Engineer: The target is S-adenosylmethionine decarboxylase proenzyme from Enterocloster: MTGKETDIAEARQLIVDLYGCRTSCIDDVDSIKNVIHMVCQCIGAGIVEECYHKFSPMGISAVAVITTSHISIHTWPEYGYAAVDIFSCQEDIPGEICRLLTESLKAEQAETRLIKRALNRAKEDVHG

The starting design is a 72-residue minibinder: SSHKRIVAIMGDIALAKIKNKASPEEQAEIKALIDKLLEKDPNRLQAVLSDFFQKKLSPAELAANIRRALAQ

Predicted starting complex, target first:
Amino acid sequence: MTGKETDIAEARQLIVDLYGCRTSCIDDVDSIKNVIHMVCQCIGAGIVEECYHKFSPMGISAVAVITTSHISIHTWPEYGYAAVDIFSCQEDIPGEICRLLTESLKAEQAETRLIKRALNRAKEDVHG
Amino acid sequence: SSHKRIVAIMGDIALAKIKNKASPEEQAEIKALIDKLLEKDPNRLQAVLSDFFQKKLSPAELAANIRRALAQ
Repeated sequence: MTGKETDIAEARQLIVDLYGCRTSCIDDVDSIKNVIHMVCQCIGAGIVEECYHKFSPMGISAVAVITTSHISIHTWPEYGYAAVDIFSCQEDIPGEICRLLTESLKAEQAETRLIKRALNRAKEDVHG
Repeated sequence: SSHKRIVAIMGDIALAKIKNKASPEEQAEIKALIDKLLEKDPNRLQAVLSDFFQKKLSPAELAANIRRALAQ
């Protein structure tokens, strides 16, 4: 029995900033939807609700409530920039997810931050 | 080409997910199967990987599904 992943119950937020993205990839709702769905598949999360808004003259805000919290993507095609948040308590593959996003949105560069949220602290406070 | 690279990354994700559930020998076997199907039919590999992620299949089930797809 391996219990490494089950021994650490953390809420994690992966923040990815993508630069030099192809405009056609980040100003198209279907492209952004496909990316969100692909990430959800790879992390094994189901989509509960999703909302996509296309701004005029360009830009998209997308948010998906997933079974492990949420994914959001906000784009500024005028700058070739996409901001991605992946809030999930079960995934520890930030490098692979970053590569997937970079390739899918044709980004020239990407930066990641992995932030641990205080779920474990909250659990300890309830149980003493 | 771009699609093939994306599916290759999905393969790497699958290998990461089985790391603690499969022996090194089984991991190497599954990697070889992924590489073969990626060259033959990336779309079919993508479908197999998507099913693996969503149904949380075992390493043995993943290997069996890749072998089935290779036989088609």

How does it sit?

Analyst: Every structure and binding outcome here is computed, not measured. The binder's first helix lays Ile6, Ile9, Met10 and Ile13 across a patch that includes target Met38, Cys42, Ile93 and Leu100. Around it, binder Arg5, Asp12 and Lys17 form salt bridges with target Glu103, Arg99 and Glu91, respectively. The binder's third helix meets target Gln41 and Cys42.

Engineer: What does M10D/A16M do?

Analyst: In the first helix, Met10 rests against target Met38 and Cys42, while Ala16 grazes target Ile93 and Glu96. Predicted affinity is far lower, and no reliable pose emerges. Burying a charge in a nonpolar patch is a likely cause, though the two mutations aren't separated.

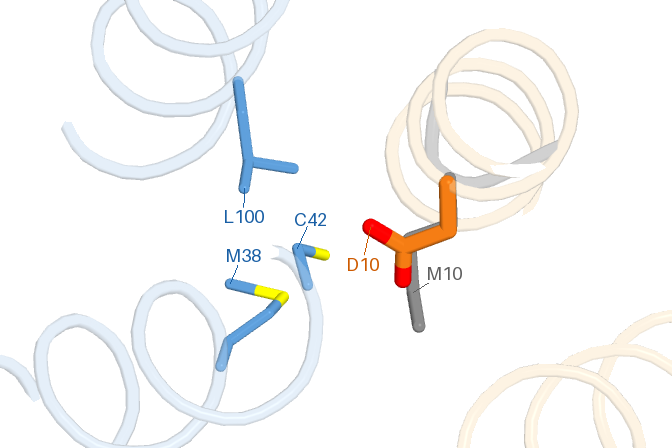
M10D is overlaid on the earlier pose near target Met38, Cys42 and Leu100, with the old side chain gray, the new one orange and target residues blue. In every panel, a dashed line is a polar contact in that particular model; the text counts only contacts that most of the models share.

Engineer: And D12E/K17F, at two of those salt bridges?

Analyst: Asp12 pairs with target Arg99; Lys17 pairs with target Glu91 and hydrogen-bonds to the Cys42 backbone. This design ranks lower. Glu12 keeps its bridge, while Phe17 lies against target Cys42, Ile43 and Ile93. Those nonpolar contacts may not repay the lost polar ones, or the longer acid may fit less well.

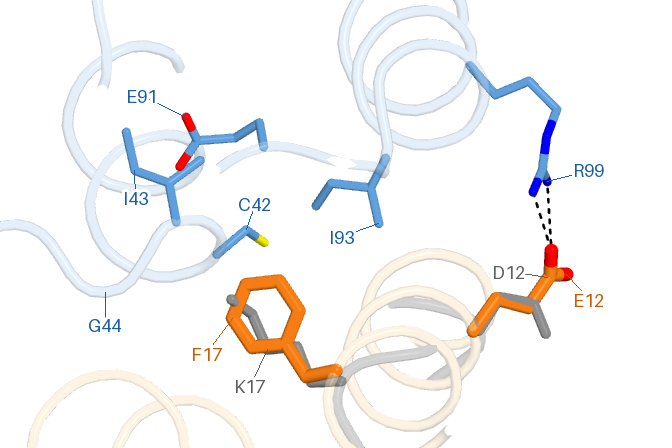
D12E/K17F is shown with target Cys42, Ile43, Glu91, Ile93 and Arg99.

Engineer: What about F53Y?

Analyst: Phe53, in the binder's third helix, leans on target Gln41 and Cys42. Predicted affinity is about the same. Tyrosine keeps both contacts, though binder Met10 loses target Met38. The hydroxyl appears to add little.

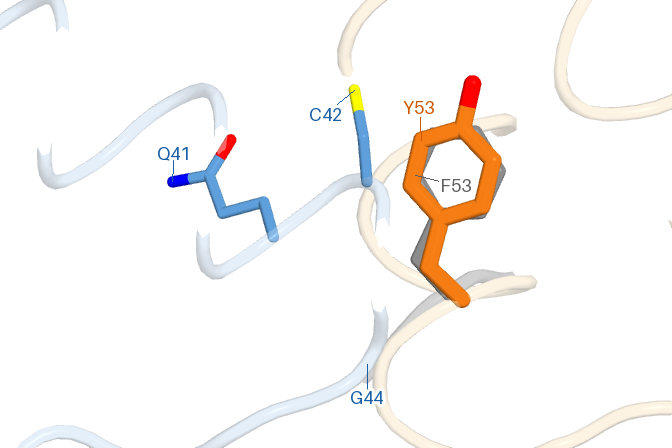
F53Y is shown with target Gln41, Cys42 and Gly44.

Engineer: How does S2H fare?

Analyst: Ser2, at the start of the first helix, hydrogen-bonds to target Glu103 and Lys106. The predicted effect is neutral. Histidine touches both but bonds only to Glu103, perhaps an even trade. Binder Arg5 is no longer near the like-charged target Lys106, while binder Met10 loses target Met38.

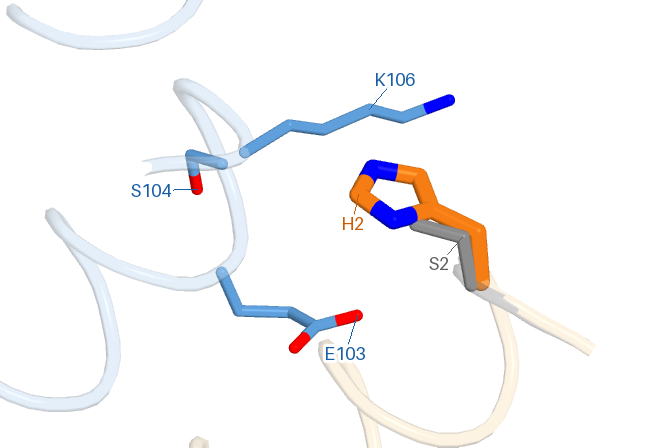
S2H appears beside target Glu103, Ser104 and Lys106.

Engineer: What happens with A16R/Q54G?

Analyst: Ala16 only brushes target Ile93 and Glu96, and third-helix Gln54 skims target Cys40, Gln41 and Ala45. The ranking hardly moves. Arg16 contacts target Ile93, forms a salt bridge with Glu96 and bonds to the Asp92 backbone; Gly54 has no lasting contact. Glycine's tendency to destabilize helices could offset a gain, or these new contacts may be worth little.

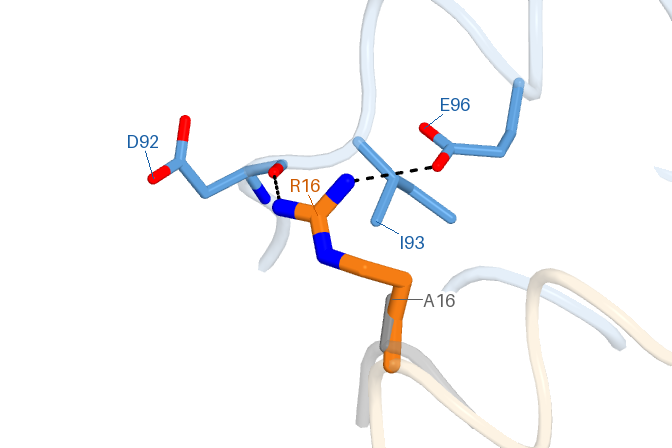
A16R is shown with target Asp92, Ile93 and Glu96.

Engineer: And I13A/K17N?

Analyst: Ile13 sits against target Cys42, Ile93 and Glu96, a helical turn from Lys17 and its links to target Cys42 and Glu91. Predicted affinity is essentially unchanged. Ala13 keeps only Glu96, Asn17 disengages, and contacts shift elsewhere, with binder Ile6 reaching target Leu100. Apparently neither long side chain is indispensable, although opposing effects could cancel.

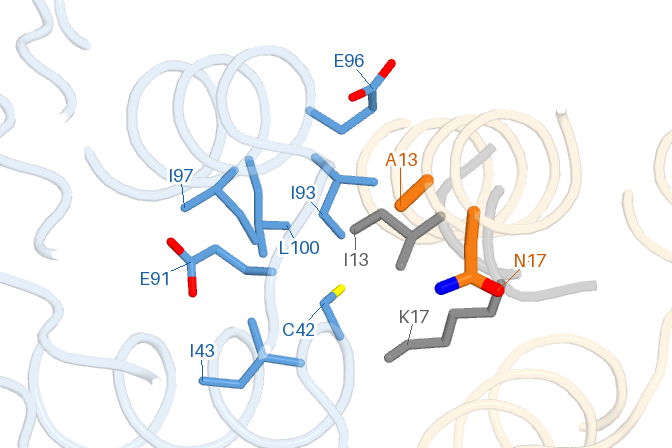
I13A/K17N appears with target Cys42, Glu91, Ile93 and Glu96.

Engineer: What does I66L do?

Analyst: Ile66, in the binder's fourth helix, has no persistent target contact. The design ranks about level. Leucine makes none either, as seems reasonable for a conservative swap away from the interface. The starting sequence remains the best design so far.

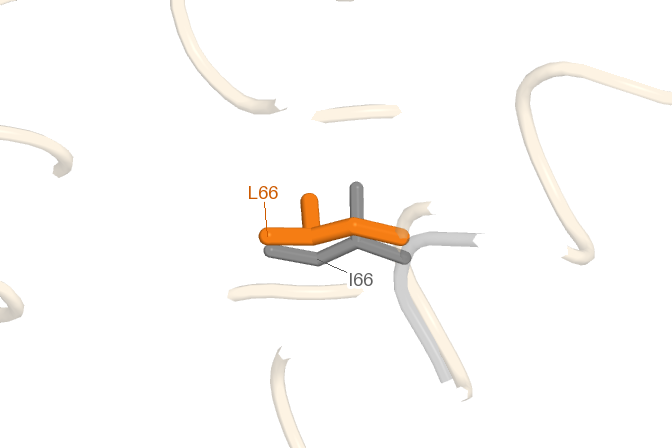
I66L is shown with no target residue near enough to draw.

Engineer: How about I9F/F53I?

Analyst: Ile9 nestles among target Arg99, Leu100 and Glu103, and Phe53 covers target Gln41 and Cys42. The predicted effect is strongly negative. There is no trustworthy pose to inspect. A ring may crowd position 9, or beta-branched isoleucine may suit position 53 poorly.

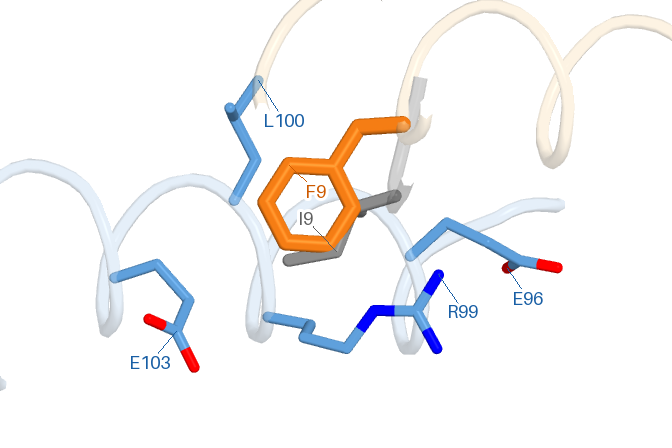
I9F is shown with target Glu96, Arg99, Leu100 and Glu103.

Engineer: And Q54I?

Analyst: Gln54 makes only glancing contact with target Cys40, Gln41 and Ala45. This mutation is predicted to boost binding. Ile54 settles against target Gln41, probably giving it a firmer nonpolar surface to rest on. This becomes the best design so far.

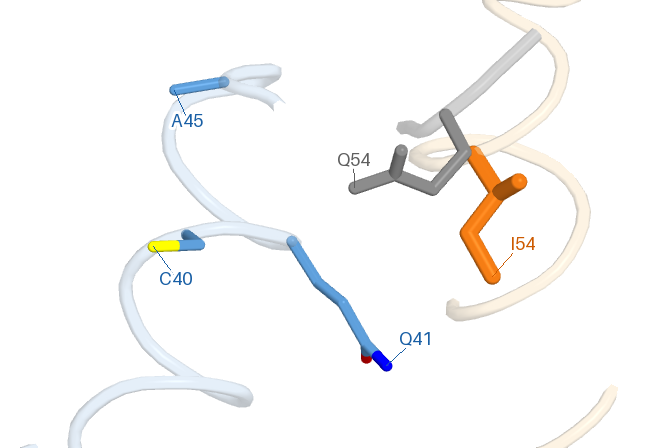
Q54I appears beside target Cys40, Gln41 and Ala45.

Engineer: On that background, what does R5K/K17R do?

Analyst: Arg5 lies along target Glu103 and pairs with its charge, while Lys17 bonds to the target's Cys42 backbone. Predicted affinity holds roughly steady. Lys5 keeps the contact but loses the bridge; Arg17 keeps the backbone bond and gains a bridge to target Glu91. Loss and gain may balance, and neither mutation is kept.

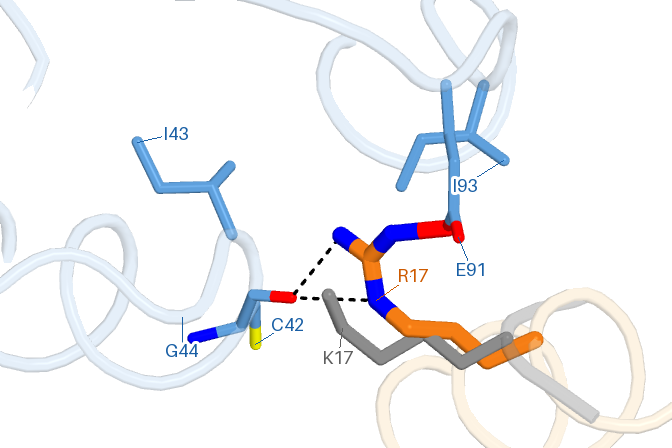
K17R is shown with target Cys42, Ile43, Glu91 and Ile93.

Engineer: What about I9V/F53L?

Analyst: Ile9 touches target Arg99, Leu100 and Glu103, and Phe53 touches target Gln41 and Cys42. The pair is predicted to diminish binding. Val9 no longer reaches Glu103, whereas Leu53 retains both partners. Smaller side chains plausibly fill the interface less well, but either could be responsible.

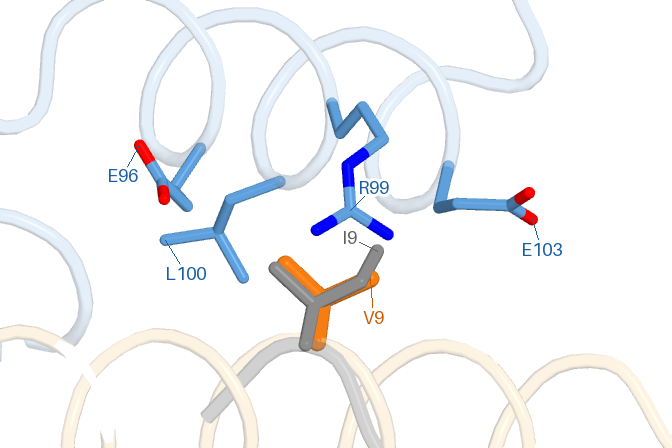
I9V appears with target Glu96, Arg99, Leu100 and Glu103.

Engineer: How does I13A/F53M fare?

Analyst: Here Ile13 meets target Cys42 and Glu96, and Phe53 meets target Gln41 and Cys42. Predicted affinity is higher, so both mutations carry forward. Ala13 retains Glu96, and Met53 contacts target Cys42 and Ile43. Binder Ile6, Ile9 and Lys17 gain target Leu100, Glu96 and Asp92, respectively, although binder Lys17 and Lys56 lose their bonds to the target backbone. Less bulk and more flexibility around Cys42 may let the helices seat better, but neither mutation can take sole credit.

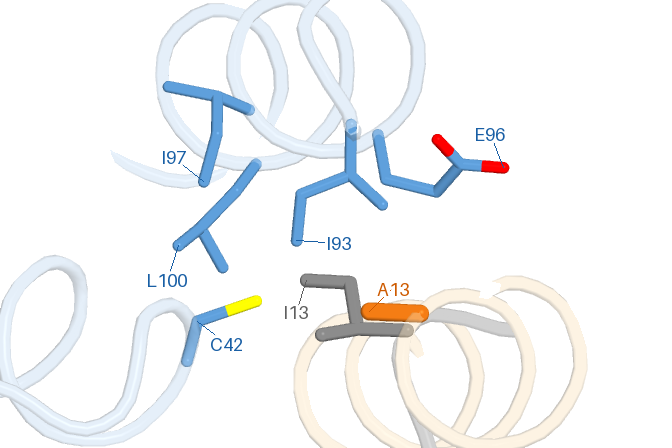
I13A is shown with target Cys42, Ile93, Glu96 and Leu100.

Engineer: And I6A/I54Q?

Analyst: Ile6 now spans target Met38, Leu100, Glu103 and Ser104, while Ile54 lies against target Gly44. The design ranks higher and becomes the best design so far. Ala6 touches only Met38, the restored Gln54 grazes Gly44, and binder Met10 gains target Gln41. The contacts don't readily explain this. A small residue at 6 might ease the helix's fit, and isoleucine's earlier advantage at 54 may depend on its surroundings.

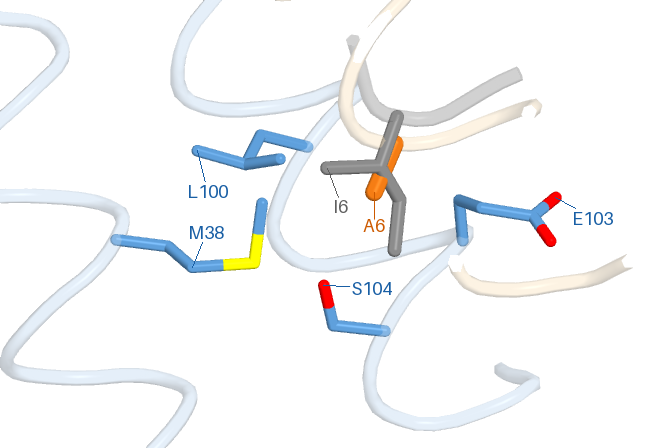
I6A appears beside target Met38, Leu100, Glu103 and Ser104.

Engineer: What happens with A16S/S50M?

Analyst: Ala16 lightly contacts target Ile93 and Glu96, and third-helix Ser50 rests on target Gln41. The predicted effect is negative. Ser16 hydrogen-bonds to Glu96, and Met50 still meets Gln41, so the contacts offer no clear cause. Serine's weaker helix preference or methionine's bulk could contribute.

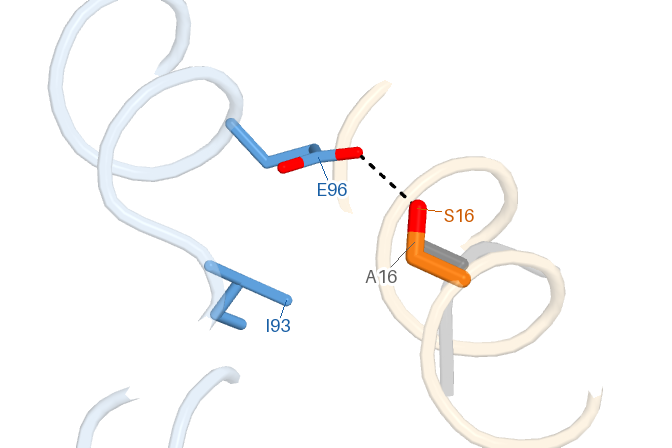
A16S is shown with target Ile93 and Glu96.

Engineer: What about H3F/A6I?

Analyst: In the first helix, His3 has no stable target contact and Ala6 touches target Met38. Predicted affinity is lower. Phe3 stays unengaged, Ile6 reaches target Met38, Leu100 and Glu103, and binder Met10 loses target Gln41. This again suggests that a small residue suits position 6, though Phe3 may carry its own cost.

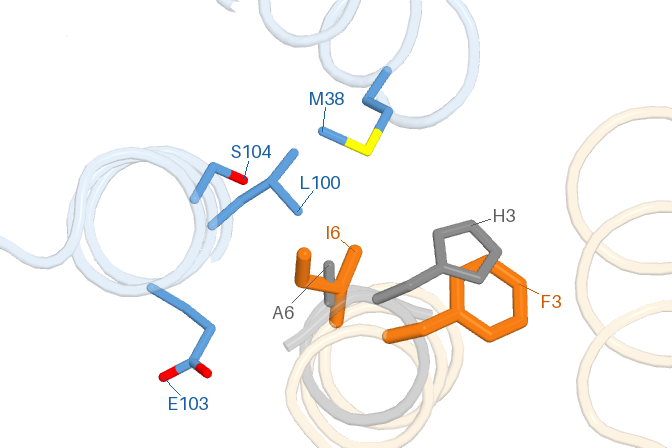
H3F/A6I appears with target Met38, Leu100, Glu103 and Ser104.

Engineer: And A13N?

Analyst: Ala13 sits against target Glu96. This design ranks far lower. Asn13 bonds to the target's Cys42 backbone and touches Cys42, Pro94 and Glu96, while binder Lys17 loses target Ile93. Since isoleucine is tolerated here in earlier designs, polarity is a likelier problem than size alone: the hydrogen bond may not repay stripping water from the amide.

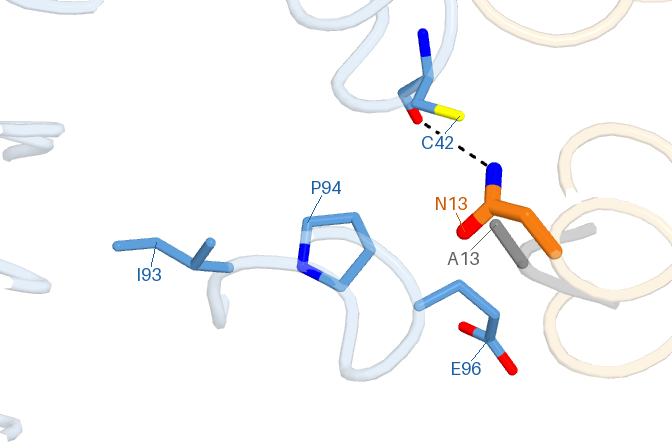
A13N is shown with target Cys42, Ile93, Pro94 and Glu96.

Engineer: Which design is best overall?

Analyst: The one carrying I6A/I13A/F53M, with position 54 back to glutamine. It ranks far higher than the start and has a confidently predicted interface: SSHKRAVAIMGDAALAKIKNKASPEEQAEIKALIDKLLEKDPNRLQAVLSDFMQKKLSPAELAANIRRALAQ

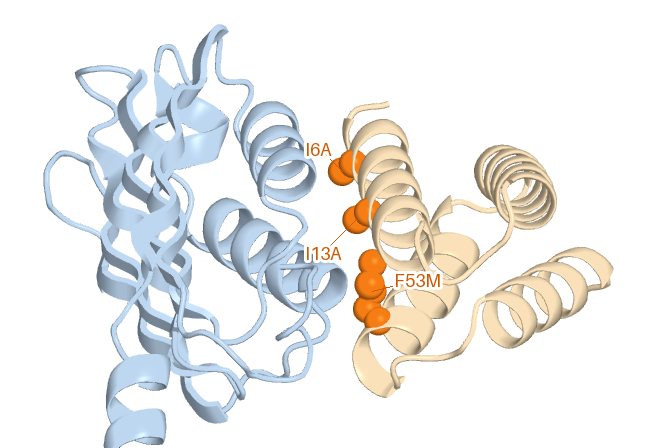
The final complex shows the target in pale blue and the binder in pale orange, with the I6A/I13A/F53M side chains as orange spheres.

Engineer: So what does this target want from a binder?

Analyst: The predictions favor a helix with a nonpolar face: Ile9 against target Leu100 and its neighbors, Met10 against target Met38 and Gln41, and small alanines at 6 and 13. From the third helix, they favor flexible Met53 on target Cys42, with binder Gln46 and Ser50 meeting target Gln41. Polar residues line the rim: binder Arg5, Asp12 and Lys17 pair with target Glu103, Arg99 and Asp92, Ser2 bonds to target Glu103 and Lys106, and binder Lys56 bonds to target Gln90.

The clearest thing to avoid is asparagine at 13. Designs with aspartate at 10, phenylalanine or valine at 9, isoleucine or leucine at 53, or phenylalanine at 17 also rank lower, though those lessons, like the favored substitutions, come from paired mutations. Overall, the predictions appear to favor a well-fitted nonpolar center over added bulk or extra hydrogen bonds.